Shaping a nanobody to the helical surface of MntR

The nanobody covers a largely helical surface of MntR, a manganese transport regulator from Ruminococcus. At the outset, its CDR1 lies against target N79, T80 and T83 and the stretch from R120 to K124. CDR2 gathers around target E87, while CDR3 reaches across L12, E16, L17, F78 and H97. The surface thus mixes greasy patches with polar and charged side chains. All structures and outcomes here come from computation, so they are plausible predictions that no experiment has checked.

Target sequence: MKLCAGQYKYLLTVYELSKTLKTVRSVDIANSLSVTRPSVSKMLKCMARLELIEPEYATSVIMTDLGKETAKNLSVNFNTINTFFTEILKLDEHSAHEQSILFLASFPETTVEKLSAITRNTIKKRHKKAHENNT

Starting nanobody: EVQLVESGGGLVQPGGSLRLSCAASGYDIILAKMGWYRQAPGKGREFVAAIRQLGRTKYADSVKGRFTISRDNSKNTVYLQMNSLRAEDTAVYYCAAEDVFLRRIAYWGQGTQVTVSS

The two are predicted to dock like this:
Amino acid sequence: MKLCAGQYKYLLTVYELSKTLKTVRSVDIANSLSVTRPSVSKMLKCMARLELIEPEYATSVIMTDLGKETAKNLSVNFNTINTFFTEILKLDEHSAHEQSILFLASFPETTVEKLSAITRNTIKKRHKKAHENNT
Amino acid sequence: EVQLVESGGGLVQPGGSLRLSCAASGYDIILAKMGWYRQAPGKGREFVAAIRQLGRTKYADSVKGRFTISRDNSKNTVYLQMNSLRAEDTAVYYCAAEDVFLRRIAYWGQGTQVTVSS
Repeated sequence: MKLCAGQYKYLLTVYELSKTLKTVRSVDIANSLSVTRPSVSKMLKCMARLELIEPEYATSVIMTDLGKETAKNLSVNFNTINTFFTEILKLDEHSAHEQSILFLASFPETTVEKLSAITRNTIKKRHKKAHENNT
Repeated sequence: EVQLVESGGGLVQPGGSLRLSCAASGYDIILAKMGWYRQAPGKGREFVAAIRQLGRTKYADSVKGRFTISRDNSKNTVYLQMNSLRAEDTAVYYCAAEDVFLRRIAYWGQGTQVTVSS
């Protein structure tokens, strides 16, 4: 499923908040993203229409199985792209964060997968080299 | 289910050494920023060390030069080598995984006790 950058940002926010909060509410999302509660309510309505969250989102935001699967895959891709930007390209963390979301929204999954493979291979090479030098 | 399980804590004399391990399950650390935090009795949880995805490290001033964080991605494990231990290092030590999207700790371990006493 291909979403816009704003939809990805909200979906990831709900996903990551749910790891630490018993209950994710619209105020938690608004605080995390520094946006107004009416803006959050508007996006939650959209996410419910896309079946990414349960329709009873007014009291608590609960992800559907589709929402969780979509968010999990997106989270892995975000972590990969963000690692490339921060660790390989040496971008500052704010810039890397914003550009990672834009990259995921703007490029096909096949391009994301190729960059992910390059990133993981670079990490493995550097970890293997460091281990050999220390042993 | 994600679990971070610390081990290697114990009682040690001042000047001694301990090596802590943090084994992750249900969570692949290869793309994660990992860290160690500690909490002494009656105090808040404080930062000790962090290690980034490609191995760059950061340390609290109080432990710099004495503690070394490392990672072994093939074992899905993070380590904290603690040398020249002092009484003020006595605390429960927690492994942590940072959520790079929200830039906050997403997962905490259960903690392992380190006691430095003569």

Residues are numbered sequentially along each chain, without an antibody numbering scheme. Every mutation is in the nanobody, and each variant is built on and compared with the template, the best design up to that point.

1. The first variant is L54D+V100T+L102G+R103Q. In the template, L54 rests on target E87, I123 and R126, V100 on F78 and N79, and L102 on E16 and L17, while R103 forms a salt bridge with E93. Checked in silico, this looks like a large downgrade in binding, and the template stays. No reliable docking emerges, so there are no new contacts to read. Removing hydrophobic side chains while making the binder more negative near target glutamates is a plausible cause, but the blame cannot be divided.

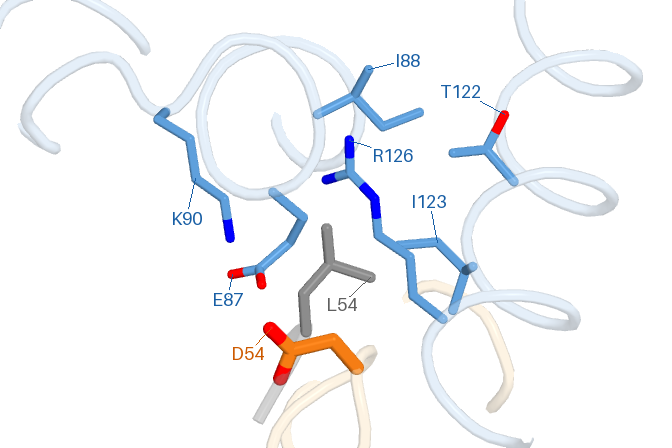
L54D near target E87, I123 and R126, with the old side chain in gray, the new one in orange and target residues in blue. Throughout, dashed lines are the polar contacts of just the one model drawn; a bond that most other predictions lack is treated as absent in the text.

2. Next comes I30L+R52K+R103L+R104Q. Binder I30 sits against target I123 and K124, R52 pairs with both E87 and E93, R103 also pairs with E93, and R104 just grazes L17. According to the prediction, these mutations make the binder worse at holding the target, and they are dropped. L30 keeps the same neighbours, but K52 reaches only E87, L103 merely leans on E93, and Q104 has no stable partner. Binder R56 also loses its salt bridge to E87. Weaker charge pairing probably outweighs the new contacts made with target H127.

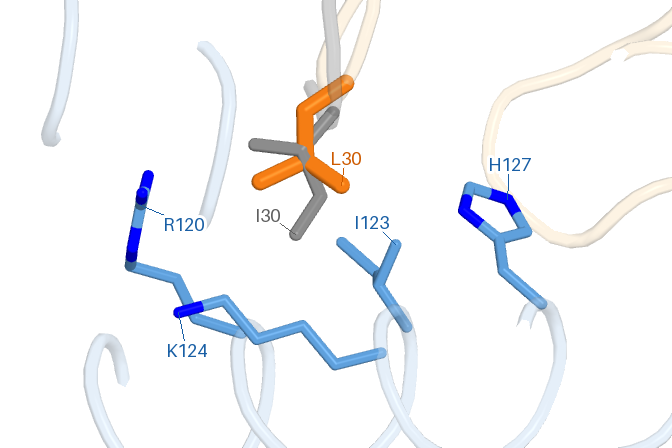
I30L beside target R120, I123, K124 and H127.

3. L54D+R56T+F101Y+R103P alters L54, on the target's E87, I123 and R126, along with R56 and R103, which pair with E87 and E93. It also changes F101, which nestles among target K9, L12, T13, F78, H97 and I101. All told, the variant is predicted to bind far more weakly, so the template is unchanged. The model cannot place it with confidence. Lost positive charge, an aspartate near target E87 and a proline constraining CDR3 could each contribute, which leaves the tyrosine impossible to judge.

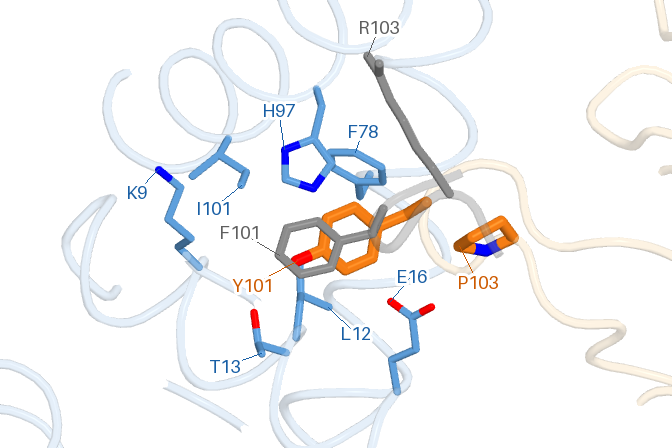
F101Y and R103P with target residues including L12, T13, F78 and H97.

4. F101M+R103S+R104N+Y107D is confined to CDR3. It replaces the ring among target L12, T13 and F78, the arginine paired with E93, the arginine brushing L17 and the tyrosine against K19. In terms of predicted binding, this is a long step backward from the template, and it is set aside. The binder finds no convincing position. Losing arginines and gaining an aspartate may suit a loop facing target E16 and E93 poorly, though the loss of the rings could matter too.

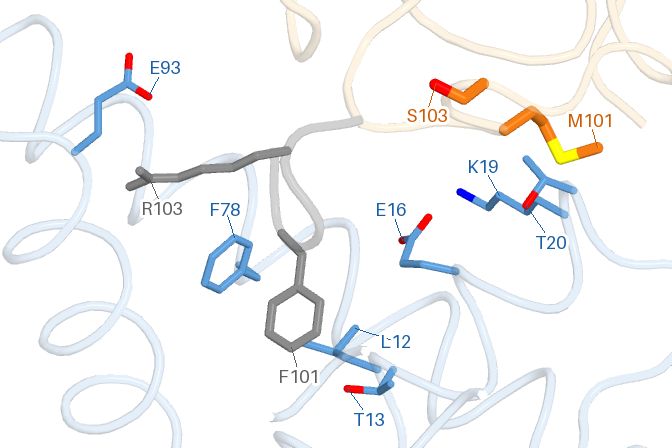
F101M and R103S, overlaid on the template's pose, with target residues including L12, T13, F78 and E93.

5. In D28E+I30L+V100K+F101V, the starting points are D28, with no stable partner, I30 on target I123 and K124, V100 on F78 and N79, and F101 in its niche around L12 and F78. With these mutations present, modelled binding appears enhanced, and the variant becomes the template. The longer E28 reaches target R120 to form a salt bridge, L30 keeps the isoleucine's contacts, and K100 lies along N82. V101 touches L12, E16 and F78 and preserves the backbone hydrogen bond to H97, so a ring is apparently dispensable here. Binder R103 gains a hydrogen bond to target H94, while R56 lets go of E87. The added polar contacts may explain the gain, but no single mutation can claim it.

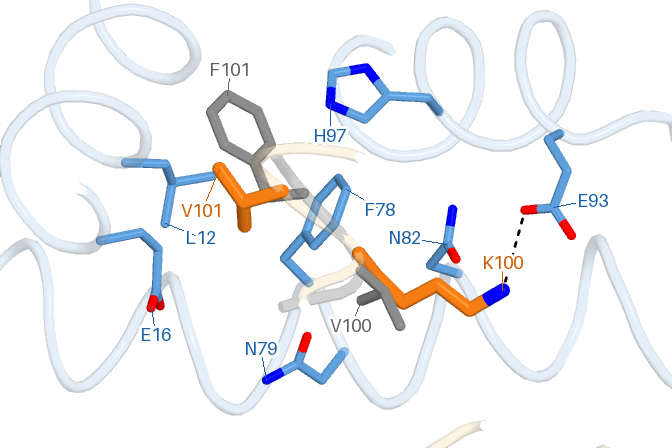
F101V and V100K with target residues including L12, E16, F78, N82 and H97.

6. L30Y+L31I+R52I+L54E reworks CDR1 and CDR2. L30 lies on target I123 and K124, L31 on N79, T80, T83 and R120, and L54 on E87, I123 and R126, while R52 pairs with E87 and E93. In silico, the combination looks like a severe loss of binding and is discarded. No trustworthy complex is obtained. Deleting a positive partner of target E87 while adding a negative charge beside it seems unfavorable, although the CDR1 changes may share responsibility.

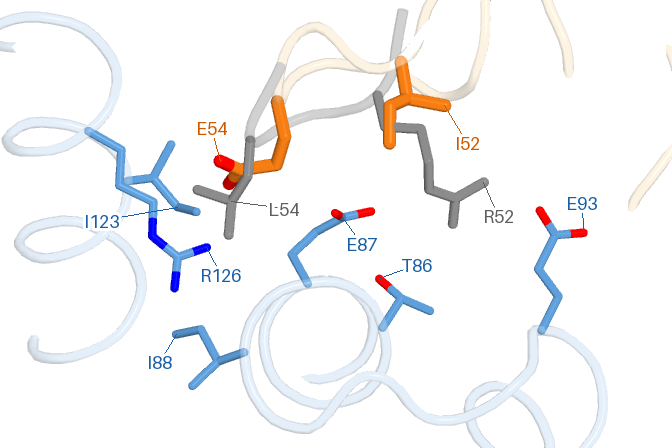
L54E and R52I with target residues including E87, E93, I123 and R126.

7. D99S changes a lone aspartate that presses against target E16, putting like charges close together. The prediction has this mutation making the binder better at holding the target, and it is carried forward. S99 now hydrogen-bonds to E16, as does binder Y107, while L31 loses its packing against target T83. Because the mutation stands alone, the credit is clear. The likely reason is that a small neutral hydroxyl replaces repulsion with a hydrogen bond.

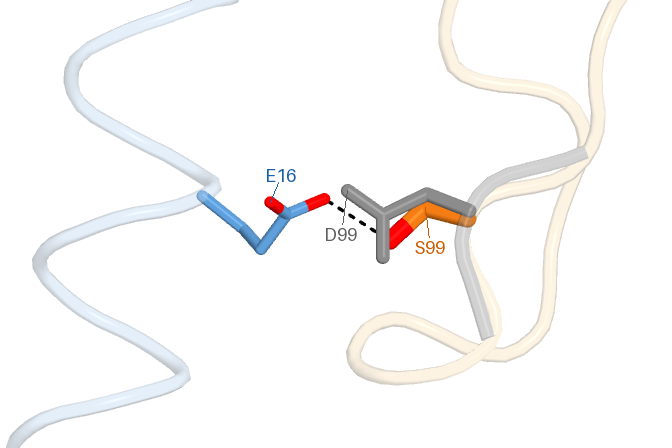
D99S next to target E16.

8. R56K exchanges an arginine whose only remaining interaction is an approach to the similarly charged target K90. Overall, the variant is expected to bind no differently, and the template keeps R56. The lysine makes no lasting contact. With the salt bridge to E87 already gone, there seems to be little here for either basic side chain to gain or lose.

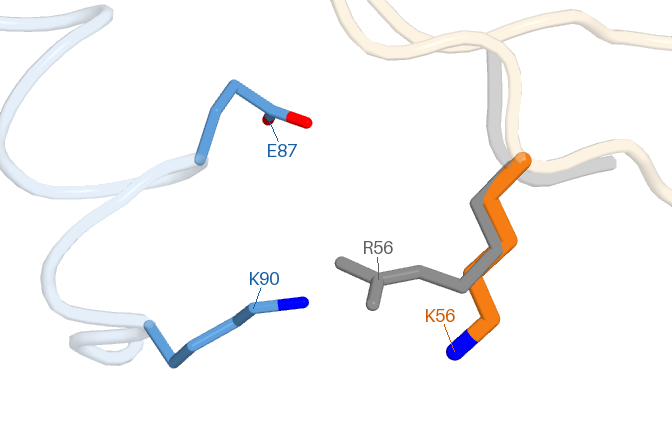
R56K near target E87 and K90.

9. A32H enlarges a CDR1 alanine that has no consistent contact with the target. For predicted binding, this is an improvement over the template, and the variant takes its place. H32 settles against target N79, and binder K100 now touches N79 as well. The histidine probably fills space that alanine left empty, with a polar ring that suits an asparagine neighbour.

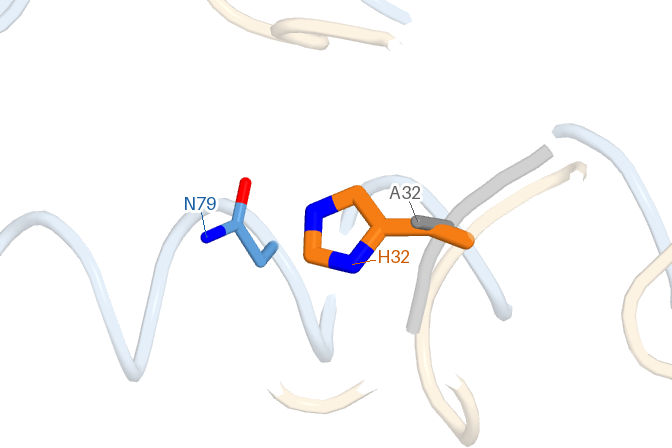
A32H beside target N79.

10. E28A+R52Y+K100T+R104H replaces the partners of target R120 and E87, a lysine that lies across F78, N79 and N82 and hydrogen-bonds to N82, and an arginine skimming L17 and T20. In their presence, computed binding appears diminished, so the template stands. A28 and H104 have no steady partners, and Y52 touches E87 without pairing with its charge. T100 keeps F78 and N82 as neighbours but exchanges the hydrogen bond to N82 for a backbone one to H97. Binder L31 also loses its hold on T83 and R120. R56 recovers its salt bridge to E87, but apparently too much has been given up.

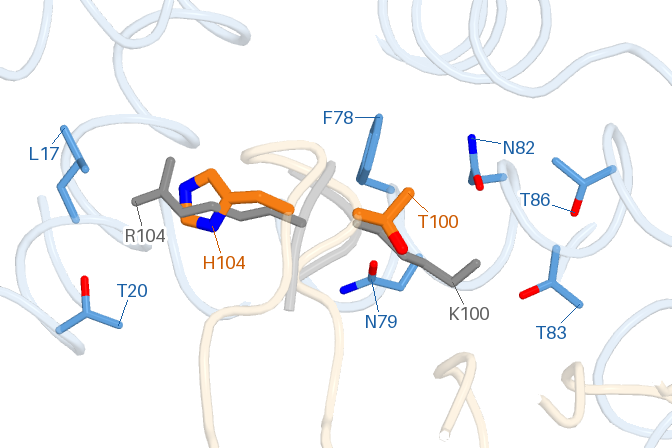
K100T and R104H with target residues including L17, T20, F78, N79 and N82.

11. L30K puts a charge in place of the leucine that now rests on target R120 and I123. Tested computationally, it looks like a wash for binding, and L30 stays. K30 gives up that packing and sits near the positive R120, which binder L31 also stops touching. These contacts would suggest a penalty, so they do not explain the result.

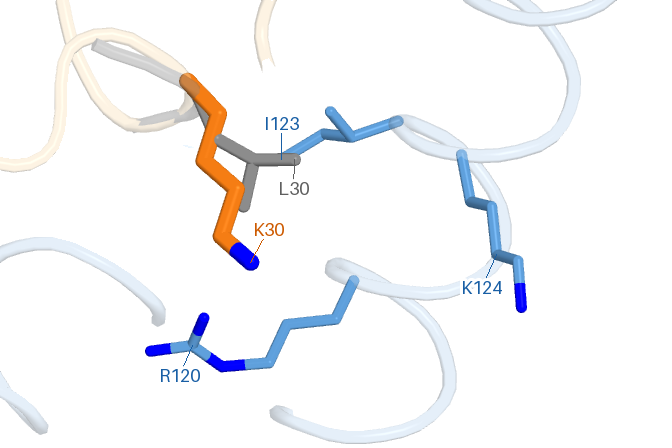
L30K near target R120, I123 and K124.

12. L30F tries an aromatic ring in place of the same leucine, on target R120 and I123. By the prediction, it leaves the binder no better or worse at holding the target, and is not adopted. F30 keeps both neighbours, but binder E28 and L31 lose their contacts with R120. Together with the lysine result, this suggests that position 30 is tolerant and that the E28 salt bridge is not essential.

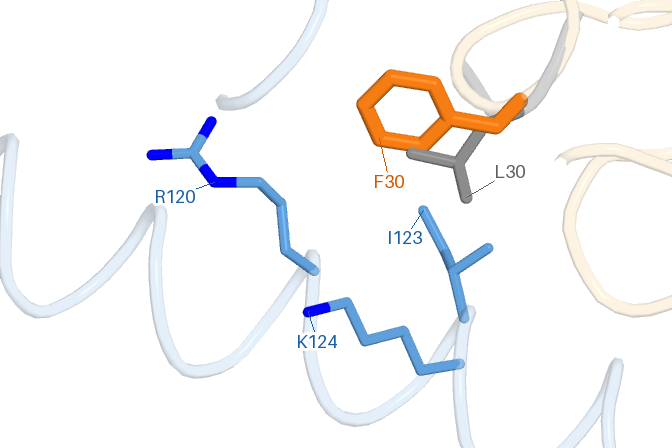
L30F near target R120, I123 and K124.

13. L30I+L31F+L54Q+Y107M changes L30 again, along with L31, which lies on target N79, T80 and R120 and bonds to T83 through the backbone. L54 touches E87, I123 and R126, and Y107 bonds to E16 and rests on T20. Taken together, the variant binds much more weakly in the model and is rejected. I30 lies on I123 and K124, F31 keeps the leucine's contacts, and Q54 even adds hydrogen bonds to R126 and the E87 backbone. However, M107 has no stable contact, binder Q53 loses its bond to T83, and R52 no longer packs against E87. Those losses may contribute, but hardly account for so large a drop.

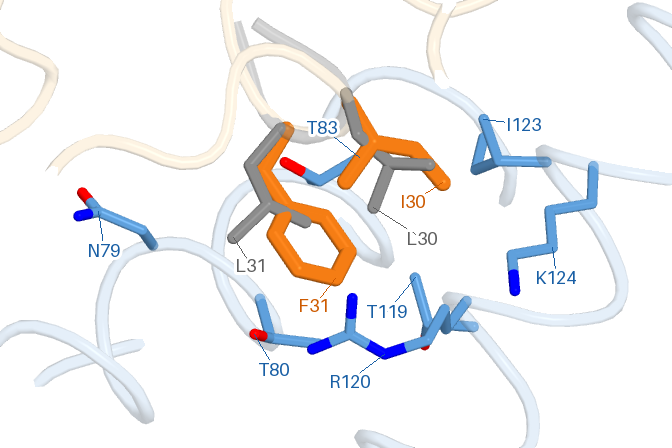
L31F and L30I with target residues including N79, T80, T83, R120 and I123.

14. E28D+L31Q+R52H+Q53H alters the salt-bridge partners of target R120 and E87, the leucine across N79, T80 and R120, and the glutamine hydrogen-bonded to T83. Predicted binding takes a big step backward from the template, which is retained. The shorter D28 no longer holds R120, Q31 contacts only T80, H52 offers E87 just a hydrogen bond, and H53 touches E87 but leaves T83. New hydrogen bonds from Q31 to T80 seem a poor exchange for the lost packing and charge pairing.

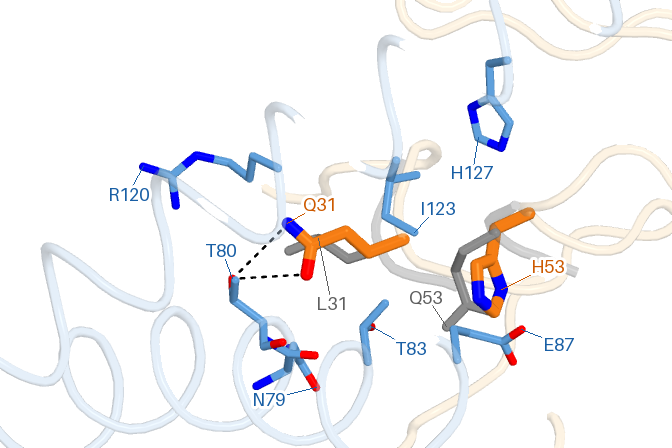
L31Q and Q53H with target residues including N79, T80, T83, E87 and R120.

15. E28P+H32L+L102E+R103L replaces E28, paired with target R120, and H32, against N79. It also changes L102, on E16 and L17, and R103, which bonds to H94 and leans on H97. With these in place, modelled binding appears greatly diminished, and the template remains. No dependable arrangement is found. A glutamate beside target E16 could recreate the repulsion that D99S relieved, though any of the other mutations might also be at fault.

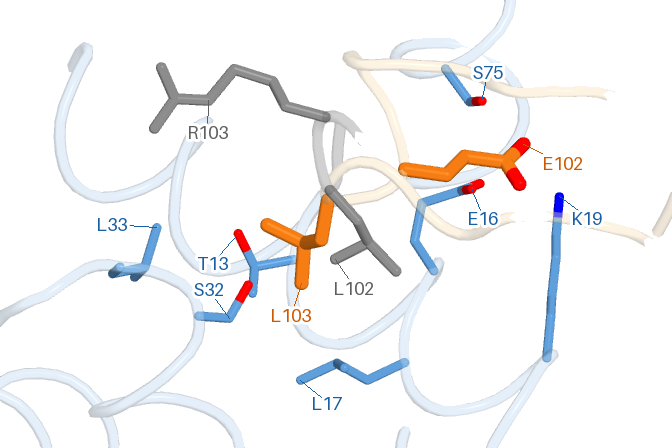
L102E and R103L, overlaid on the template's pose, with target residues including T13, E16, L17 and K19.

The best design overall is variant 9, which carries D28E+I30L+A32H+D99S+V100K+F101V. It is predicted to bind far better than the starting nanobody, with a confidently modelled interface.

Final nanobody: EVQLVESGGGLVQPGGSLRLSCAASGYEILLHKMGWYRQAPGKGREFVAAIRQLGRTKYADSVKGRFTISRDNSKNTVYLQMNSLRAEDTAVYYCAAESKVLRRIAYWGQGTQVTVSS

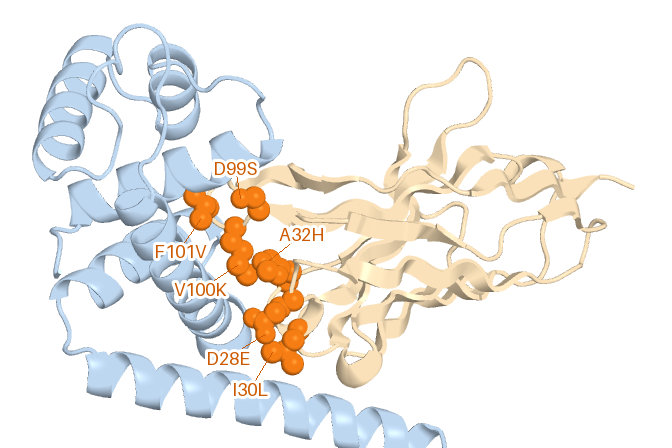
The whole final complex, with the target in pale blue, the binder in pale orange and side chains that differ from the start as orange spheres.

For this target, the predictions most clearly favor a small neutral hydrogen-bonding residue at binder 99, facing target E16, and a histidine at 32, filling the space by N79. Both are supported by single mutations. The remaining preferences come from combined changes and are less certain.

The favored design keeps hydrophobic side chains at 31 against target N79 and T80, at 54 against I123, at 101 against L12 and F78, and at 102 against L17. Valine suffices at 101. Around these, the polar contacts call for basic R52 and K33 opposite target E87 and E93, Q53 at T83, K100 at N82, R103 at H94 and Y107 at E16. Glutamate at 28 can reach target R120, though that pairing seems optional. Position 30 accepts leucine, lysine or phenylalanine, and 56 takes either arginine or lysine.

The predictions argue against acidic side chains near target E16 or E87, as at binder 99, 102 and 54. They also discourage replacing R52 or R103, or trading the leucines at 31 and 54 for polar residues, even where new hydrogen bonds can form.